This document concerns the RNA polymerase sigma-70 region 2 domain-containing protein from Mucilaginibacter.

Target sequence: MKIYPAGTRISDADLCPLIRCDEKKGAGMLYDAYANFLFLNIMRKVQNRELAERLLEETFKKVWHSIPDYKINKERIYTWMKAIADDLAKHALSQLNK

Starting binder, an 89-residue minibinder: QSAFEGFSGFFRIRLGELKEFLKVAFAFLRSKGPKAARKGLEIARKVKDLESAEKLMKKLANEISDDVLEEFMQAYESGDFDALYEKLA

Predicted starting complex, target first:
């Protein structure tokens, strides 16, 4: 039985109430839906699996802290999360070049 | 906070889910024209460990453009998942 695997769609409108009502369940569903896409995006930038996994973790930490500020009518939740991941990856790369 | 503890248990990339993602991603990339995507799809079907999946993820990362990745995400979110899987045949 597949409720929320990576290949099953859940809309932003359905996901946001779950995140606000049941943080653990909502966080898991958000991860299942988007983690592979975010991981691919981070891998495009850092080309290192272990760093990309760490950055994925940091991305979801920031997403969780910032989720009350997410505005469903302004952008897709993936677009918003990707911006967070891009910023973290940029920062990490700048530290590696030191 | 408590949700972060739940994420901690899922931060490792799971091989089965990564394999399926790579299969779909290379099938989608192939639909946009690049010949290299055909080889990636065949390799994805045979992935058996995280090391080979990582190599294939790096290949995908180098071959997929930002525009094509955005199109892939939009197709995925629109519920057009079955159409993406049909290209795996």
């Amino acid at each position: 039985m597949k409720i929320y695997p990576a290949g099953t769609r859940i809309s932003d409108a359905d996901l946001c109430p779950l995140i606000r009502c049941d943080e653990k369940k909502g966080a898991g569903m958000l991860y299942d839906a988007y983690a592979n896409f975010l991981f691919l995006n981070i891998m495009r930038k850092v080309q290192n699996r272990e760093l990309a996994e760490r950055l994925l973790e940091e991305t979801f930490k920031k997403v969780w802290h910032s989720i009350p500020d997410y505005k469903i009518n302004k952008e897709r939740i993936y677009t918003w999360m990707k911006a967070i991941a891009d910023d973290l990856a940029k920062h990490a790369l700048s530290q590696l070049n030191k | 906070q408590s949700a972060f503890e739940g994420f901690s248990g899922f931060f490792r990339i799971r091989l089965g889910e990564l394999k399926e993602f790579l299969k779909v991603a290379f099938a989608f990339l192939r639909s946009k024209g690049p010949k290299a995507a055909r080889k990636g799809l065949e390799i994805a079907r045979k992935v058996k460990d995280l090391e080979s999946a990582e190599k294939l993820m790096k290949k995908l990362a180098n071959e997929i453009s930002d525009d094509v990745l955005e199109e892939f995400m939009q197709a995925y979110e629109s519920g057009d998942f079955d159409a993406l899987y049909e290209k795996l045949a």

Every structure and every binding outcome described here is computed, not measured at the bench.

## Round 1: A3W/N62I

A3 sits in the binder's N-terminal loop, against E23 and W64 of the target. N62, in helix 3, hydrogen-bonds to the target's Q47. The round makes one residue much larger and the other greasy.

When A3W/N62I is introduced into the best design so far, predicted binding to the target is weakened, so the start stays in place. W3 keeps E23 but trades W64 for K24 and A27, and I62 touches nothing steadily. Isoleucine cannot replace the hydrogen bond to Q47, which probably contributes to the loss.

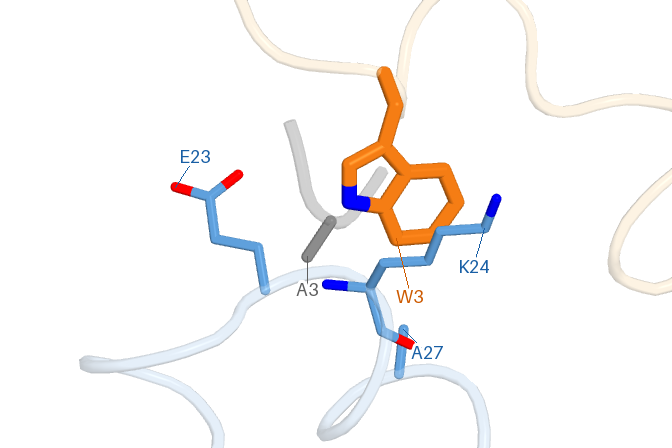
A3W in close-up, with the old binder laid onto the new pose: old side chain gray, new one orange, and target residues E23, K24 and A27 blue. Throughout, dashed lines are the polar contacts of just the one model drawn; the text counts only contacts that most of the models share.

## Round 2: F21N/E77Y

F21, in helix 1, lies against N36, F37 and L40 of the target. E77, in helix 4, touches R9, to which its backbone also hydrogen-bonds, and forms a salt bridge with R76. The substitutions are F21N and E77Y.

Binding to the target under F21N/E77Y is predicted to be badly impaired, and the start is kept. The model no longer settles on a way for the binder to sit, so there are no new contacts to read. A likely reason is that asparagine is too polar for the greasy surface of F37 and L40, while tyrosine gives up the charge that pairs with R76. The round cannot separate the two.

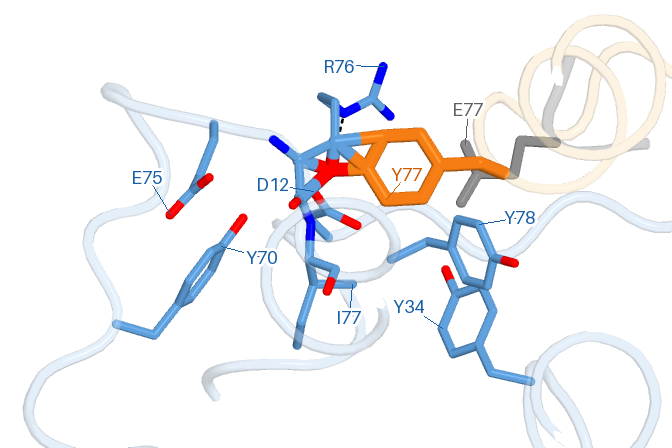
E77Y in close-up, with target residues including R76 and Y78.

## Round 3: F21Y/M73Y

F21 comes up again, this time with M73 of helix 4, which nestles among the target's Y34, F37 and Y78. Both become tyrosine, keeping or adding an aromatic ring but bringing a hydroxyl.

F21Y/M73Y appears strongly detrimental to binding in the predictions, and the start is still the best design so far. Once more the binder's placement is unsettled. Perhaps the added hydroxyls sit poorly against such a greasy surface, though the model gives no contacts to confirm it.

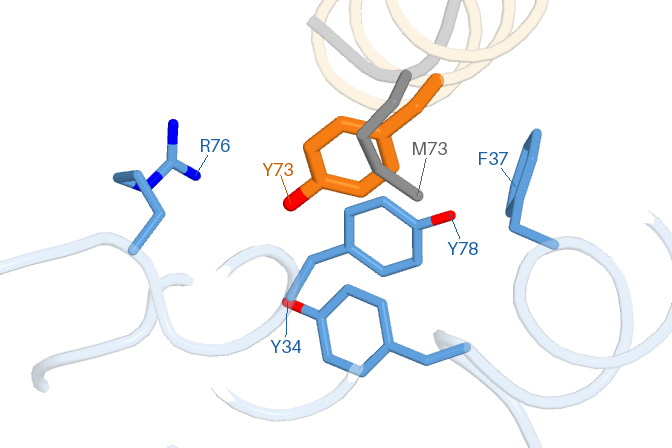
M73Y in close-up, with target residues Y34, F37, R76 and Y78.

## Round 4: I13L/F72I

I13, in a loop, rests on the target's F39. F72, in helix 4, rests on F37. I13L only reshapes a greasy side chain, while F72I removes an aromatic ring.

Basically, I13L/F72I pushes predicted binding downward, and neither substitution is carried forward. L13 loses F39 altogether, whereas I72 still reaches F37. Isoleucine is smaller than phenylalanine and has no ring to set against F37, so a poorer fit there may add to the lost contact at F39.

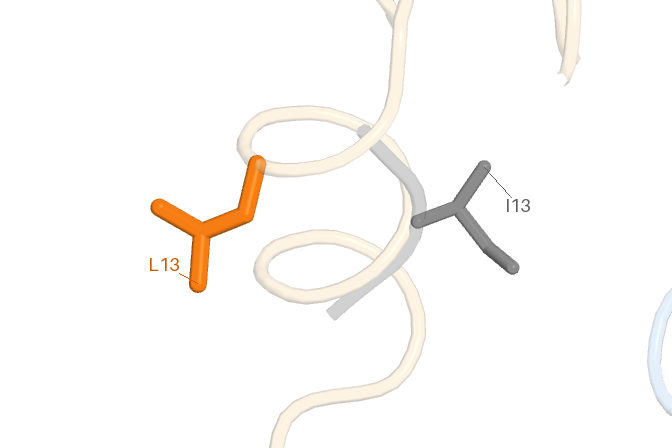
I13L in close-up, with the old binder laid onto the new pose and no target residue close enough to be drawn.

## Round 5: F7R/F10A

F7 and F10 share the N-terminal loop. F7 touches A27, Y31 and F60 of the target, while F10 hydrogen-bonds to Y31 through its backbone. The substitutions are F7R and F10A.

Against the best design so far, F7R/F10A likely ties on binding, so the start remains the reference. R7 gives up its greasy neighbors and forms a salt bridge with the target's E57, while A10 only grazes Y31. The new charge pairing plausibly makes up for the lost greasy contact.

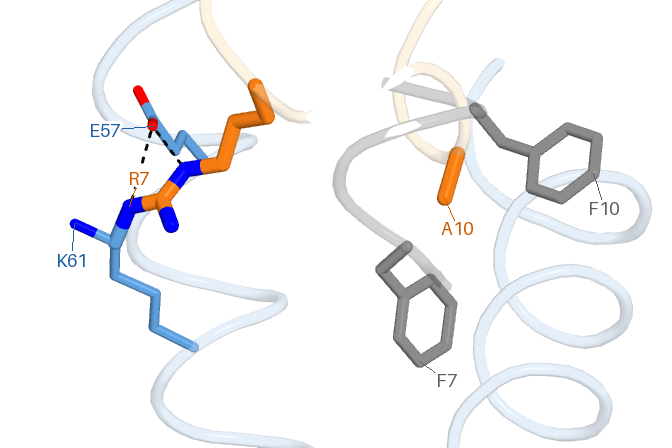
F7R and F10A in close-up, with the old binder laid onto the new pose and target residues E57 and K61.

## Round 6: F7R/A61K

F7R returns with a different partner. A61, in helix 3, lies against the target's R44 and hydrogen-bonds to it through its backbone. Here it becomes lysine.

When F7R/A61K is introduced into the best design so far, predicted binding is weakened, and the start is kept. R7 now merely brushes K24, without the salt bridge to E57, and K61 moves over to Q47. A long, positive side chain beside R44 is probably unwelcome, being both bulky and of like charge.

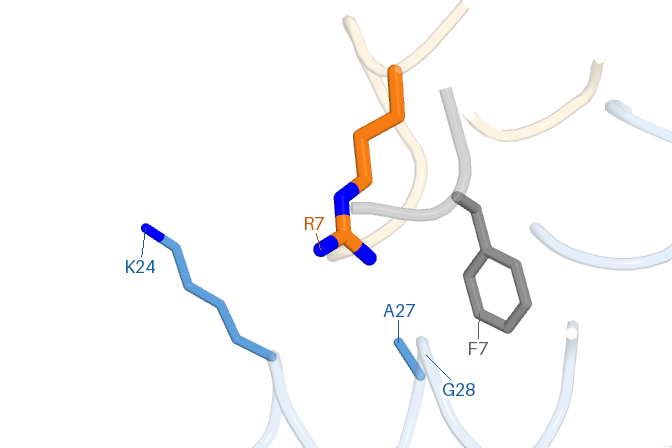
F7R in close-up, with the old binder laid onto the new pose and target residues K24, A27 and G28.

## Round 7: L60M/S65E

L60, in helix 3, covers the target's L40. S65, in the loop that follows, comes only marginally near R44. The substitutions are L60M, greasy for greasy, and S65E, which adds a negative charge.

Binding to the target under L60M/S65E is predicted to be badly impaired, leaving the start in place. The model finds no settled placement for the binder. The chemistry does not explain this: methionine is still greasy, and an acid near R44 ought to be tolerable.

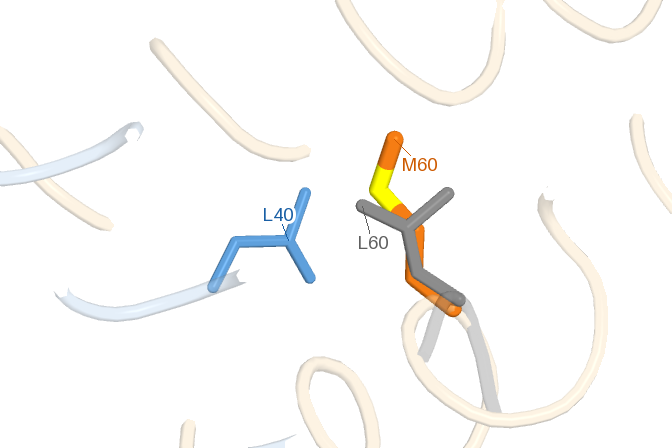
L60M in close-up, with target residue L40.

## Round 8: F10W/F21S

F10 still offers its backbone hydrogen bond to Y31, and F21 still covers N36, F37 and L40. F10W enlarges the first, and F21S shrinks the second to a small polar residue.

F10W/F21S appears strongly detrimental to binding in the predictions, so the start stands. The binder's position is again uncertain. Serine is too small and too polar to cover F37 and L40, which is the likelier cause, although F10W cannot be cleared.

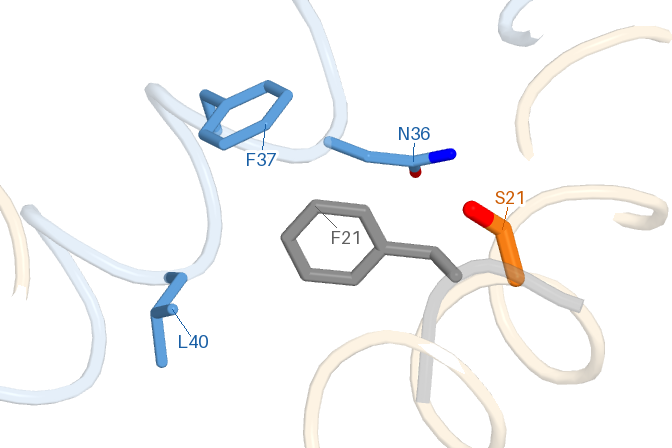
F21S in close-up, with the variant laid onto the earlier design's pose and target residues N36, F37 and L40.

## Round 9: A3L/D66L

A3 is back, still against E23 and W64. D66, at helix 4, forms a salt bridge with the target's R44. Both become leucine.

Basically, A3L/D66L pushes predicted binding sharply downward, and the start is retained. L3 shifts to K24 and A27, losing W64. L66 still lies against R44 but has no charge to offer it, and that missing salt bridge is a reasonable suspect.

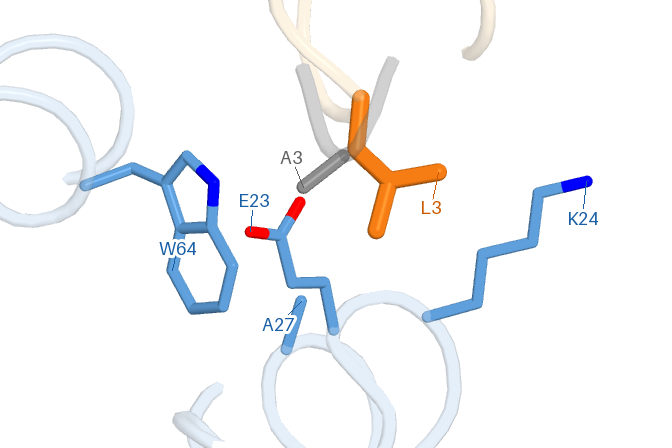
A3L in close-up, with target residues E23, K24, A27 and W64.

## Round 10: F7R/E54L

F7R appears a third time, now with E54L. E54, in helix 3, forms a salt bridge with the target's R49 and also hydrogen-bonds to its backbone. Leucine can do neither.

Against the best design so far, F7R/E54L likely wins on binding, and both substitutions are carried forward. R7 lies on Y31. L54 keeps touching R49 and adds F39, while the binder's E51 takes up a salt bridge with R49. Perhaps the design gains a greasy contact without leaving R49 unpaired, but the round does not isolate either substitution.

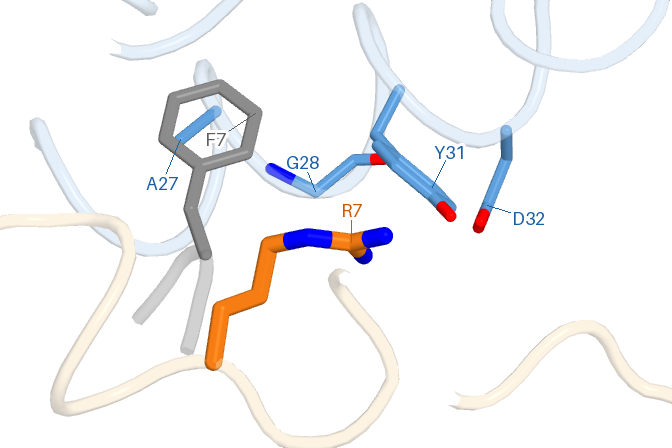
F7R in close-up, with the old binder laid onto the new pose and target residues A27, G28, Y31 and D32.

## Round 11: R7K/F11V

In the new best design so far, R7 lies on Y31, and F11, in the same loop, touches the target's E53 and E57. R7K keeps the positive charge, and F11V trims a ring to a small greasy group.

When R7K/F11V is introduced into the best design so far, predicted binding is left essentially unchanged, and the design from Round 10 stays. K7 has no steady partner, while V11 keeps E57 and exchanges E53 for Y31. This loop apparently does not depend on the exact side chains at these two positions.

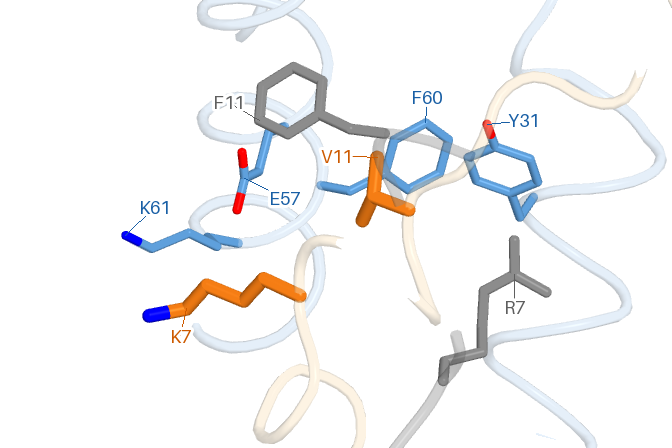
R7K and F11V in close-up, with the old binder laid onto the new pose and target residues Y31, E57, F60 and K61.

## Round 12: F11K/L69Y

F11 is changed again, this time to lysine. L69, in helix 4, lies on the target's L40 and N41 and becomes tyrosine.

Binding to the target under F11K/L69Y is predicted to be preserved, with no gain to carry forward. The binder shifts in its pose. K11 forms a salt bridge with D32, and Y69 keeps L40 and N41 while hydrogen-bonding to Y78 and to the backbone of F37. Meanwhile I64 loses L40 and its backbone hydrogen bond to R44, so gains and losses may roughly cancel.

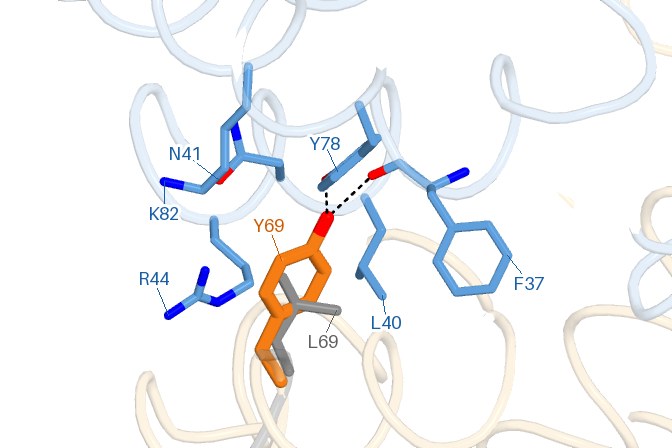
L69Y in close-up, with target residues including F37, L40, N41 and Y78.

## Round 13: A61G/Y76W

A61 now touches M43 and R44. Y76, in helix 4, lies on R9 and F37 and hydrogen-bonds to the backbone of A33, all on the target. The substitutions are A61G and Y76W.

A61G/Y76W appears detrimental to binding in the predictions, so the design from Round 10 stays. G61 makes a backbone hydrogen bond to R44 but loses its side-chain contacts. W76 keeps only F37. Tryptophan lacks tyrosine's hydroxyl, and the lost bond to A33 probably matters.

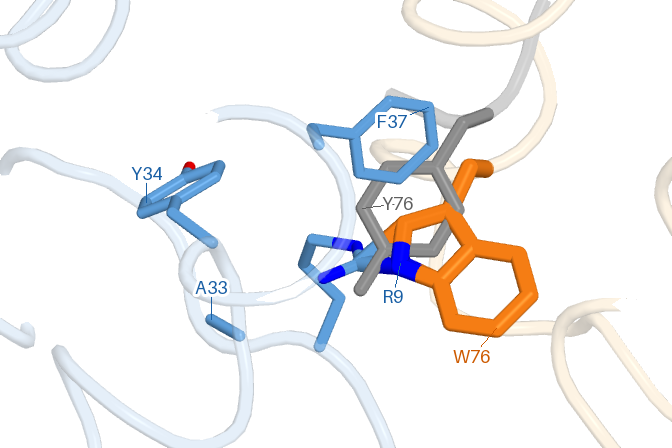
Y76W in close-up, with target residues R9, A33, Y34 and F37.

## Round 14: R7F/L54I

R7F restores the starting residue at position 7, where the arginine lies on Y31. L54I reshapes the leucine that touches F39 and R49.

Basically, R7F/L54I pushes predicted binding nowhere, and R7 and L54 are kept. F7 rests on F60. I54 holds R49 but loses F39, and E51 loses its salt bridge with R49. Those losses would suggest a decline, so the contacts do not fully explain the tie.

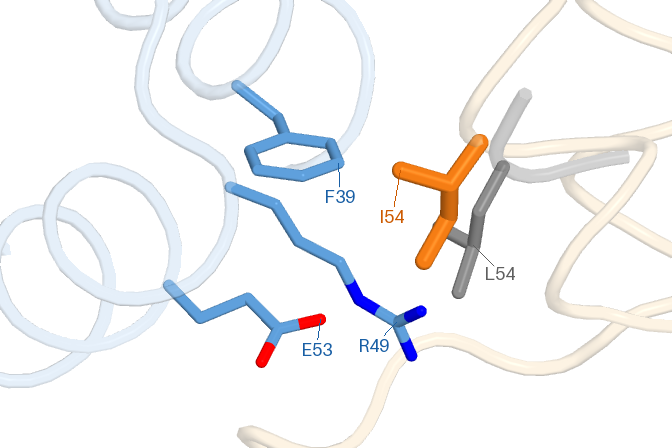
L54I in close-up, with target residues F39, R49 and E53.

## Round 15: F21I/E77R

F21 still covers N36, F37 and L40, and E77 still pairs with R76. F21I stays greasy but loses the ring, while E77R reverses the charge.

Against the best design so far, F21I/E77R likely loses on binding by a wide margin, and neither substitution is kept. The binder's placement is unresolved. An arginine facing R76 should be repelled, and isoleucine cannot offer F37 an aromatic partner, so either could be responsible.

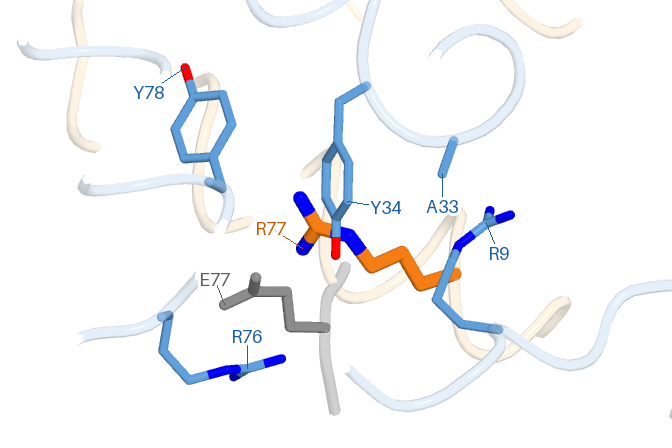
E77R in close-up, with the variant laid onto the earlier design's pose and target residues including R9, R76 and Y78.

## Round 16: S2P/D66E

S2, near the start of the N-terminal loop, has no steady contact. D66 forms its salt bridge with R44. The substitutions are S2P and D66E, the latter lengthening the acid while keeping its charge.

When S2P/D66E is introduced into the best design so far, predicted binding to the target is improved, and both are carried forward. P2 only skims E23. E66 pairs with both R44 and K82, which the longer side chain probably makes possible. That makes D66E the more readable change, though S2P is not ruled out as a contributor.

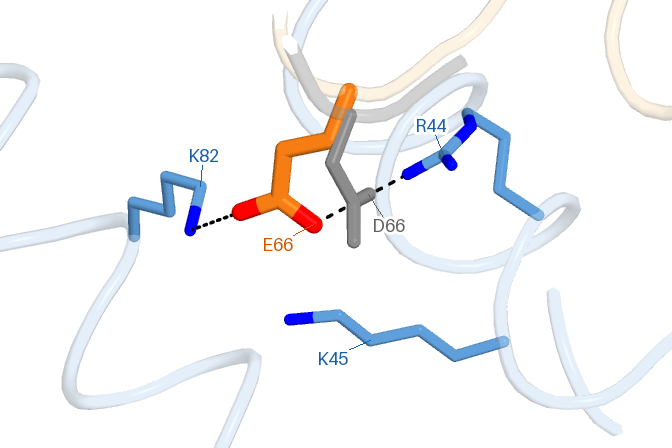
D66E in close-up, with target residues R44, K45 and K82.

## Round 17: S8K/K58E

S8, in the N-terminal loop, touches nothing steadily. K58, in helix 3, lies on the target's M43. S8K adds a positive charge, and K58E reverses one.

Binding to the target under S8K/K58E is predicted to be preserved, so the design from Round 16 remains the reference. K8 still finds no partner. E58 keeps M43 and gains a salt bridge with R49, but E51 already serves that arginine, which may be why the addition counts for little.

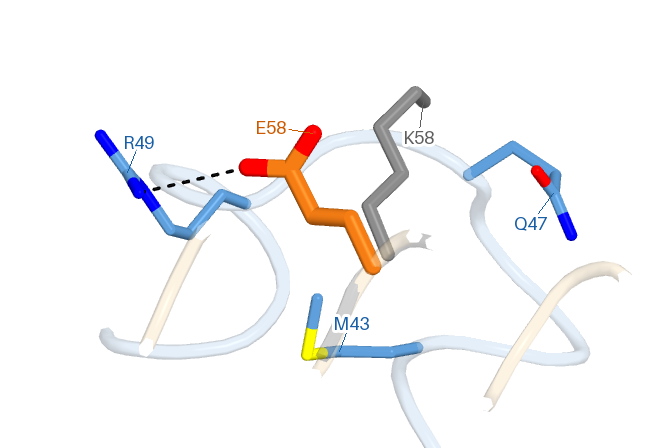
K58E in close-up, with target residues M43, Q47 and R49.

## Round 18: S8K/D67E

S8K is tried again, now with D67E in helix 4. Neither S8 nor D67 has a steady contact with the target.

S8K/D67E appears inconsequential for binding in the predictions, and neither substitution is adopted. K8 and E67 remain without partners, which fits the flat result.

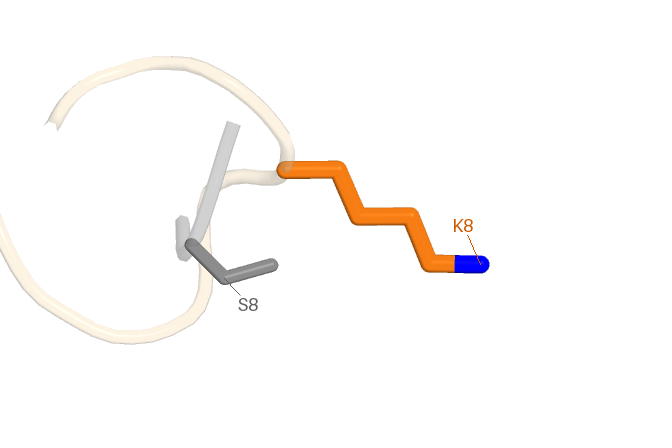
S8K in close-up, with the old binder laid onto the new pose and no target residue close enough to be drawn.

## The best design and what this target wants

The best design overall is the one from Round 16, which carries S2P, F7R, E54L and D66E. It is predicted to bind far better than the start, with a confidently modelled interface.

Final sequence: QPAFEGRSGFFRIRLGELKEFLKVAFAFLRSKGPKAARKGLEIARKVKDLESALKLMKKLANEISEDVLEEFMQAYESGDFDALYEKLA

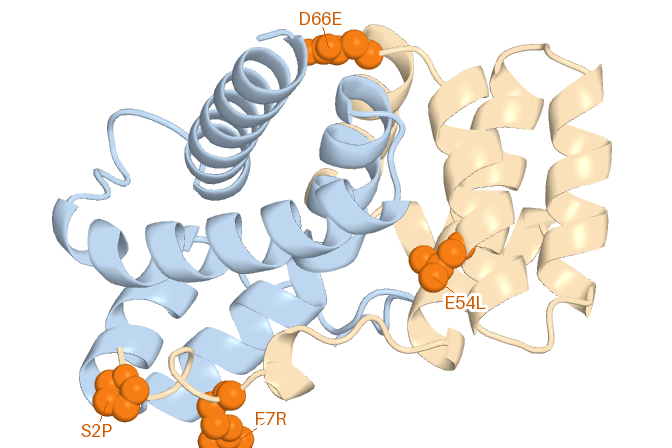
The whole final complex, with the target pale blue, the binder pale orange, and the side chains that differ from the start shown as orange spheres.

The predictions favor a greasy, aromatic center. The binder's F21, F72 and M73 gather around the target's F37, with F21 and L60 also covering L40. Position 21 gives the most consistent warning: asparagine, tyrosine, serine and isoleucine all come with large predicted losses, though always beside a second substitution. Phenylalanine is the safe choice there. L60, F72 and M73 are also best left alone, on thinner evidence.

Around that center, the target is rich in positive charge, and the predictions favor acids placed to meet it. Position 66 wants a negative side chain, preferably glutamate, which can reach both R44 and K82; leucine there is part of a large predicted loss. E77 is worth keeping opposite R76, though both of its replacements were tried alongside changes at F21. At position 54, a greasy leucine against F39 is favored over the original acid, with E51 left to pair with R49, and isoleucine seems to serve about as well.

Small or specific contacts also deserve care. Alanine at position 61 is favored over both lysine and glycine, and alanine at position 3 over tryptophan and leucine. Y76 appears more useful than tryptophan because its hydroxyl can hydrogen-bond. Each of these readings comes from paired substitutions, so the blame is shared.

Elsewhere there is room to vary. Position 7 accepts arginine, lysine or phenylalanine, and position 11 accepts phenylalanine, valine or lysine, with little predicted effect in the final rounds that tried them. Changes at positions 8, 58, 67 and 69 also look neutral. What the predictions advise against is polar or undersized residues over F37 and L40, positive charge facing R44 or R76, and the loss of an acid that already has a partner, unless a neighbor can take over its role.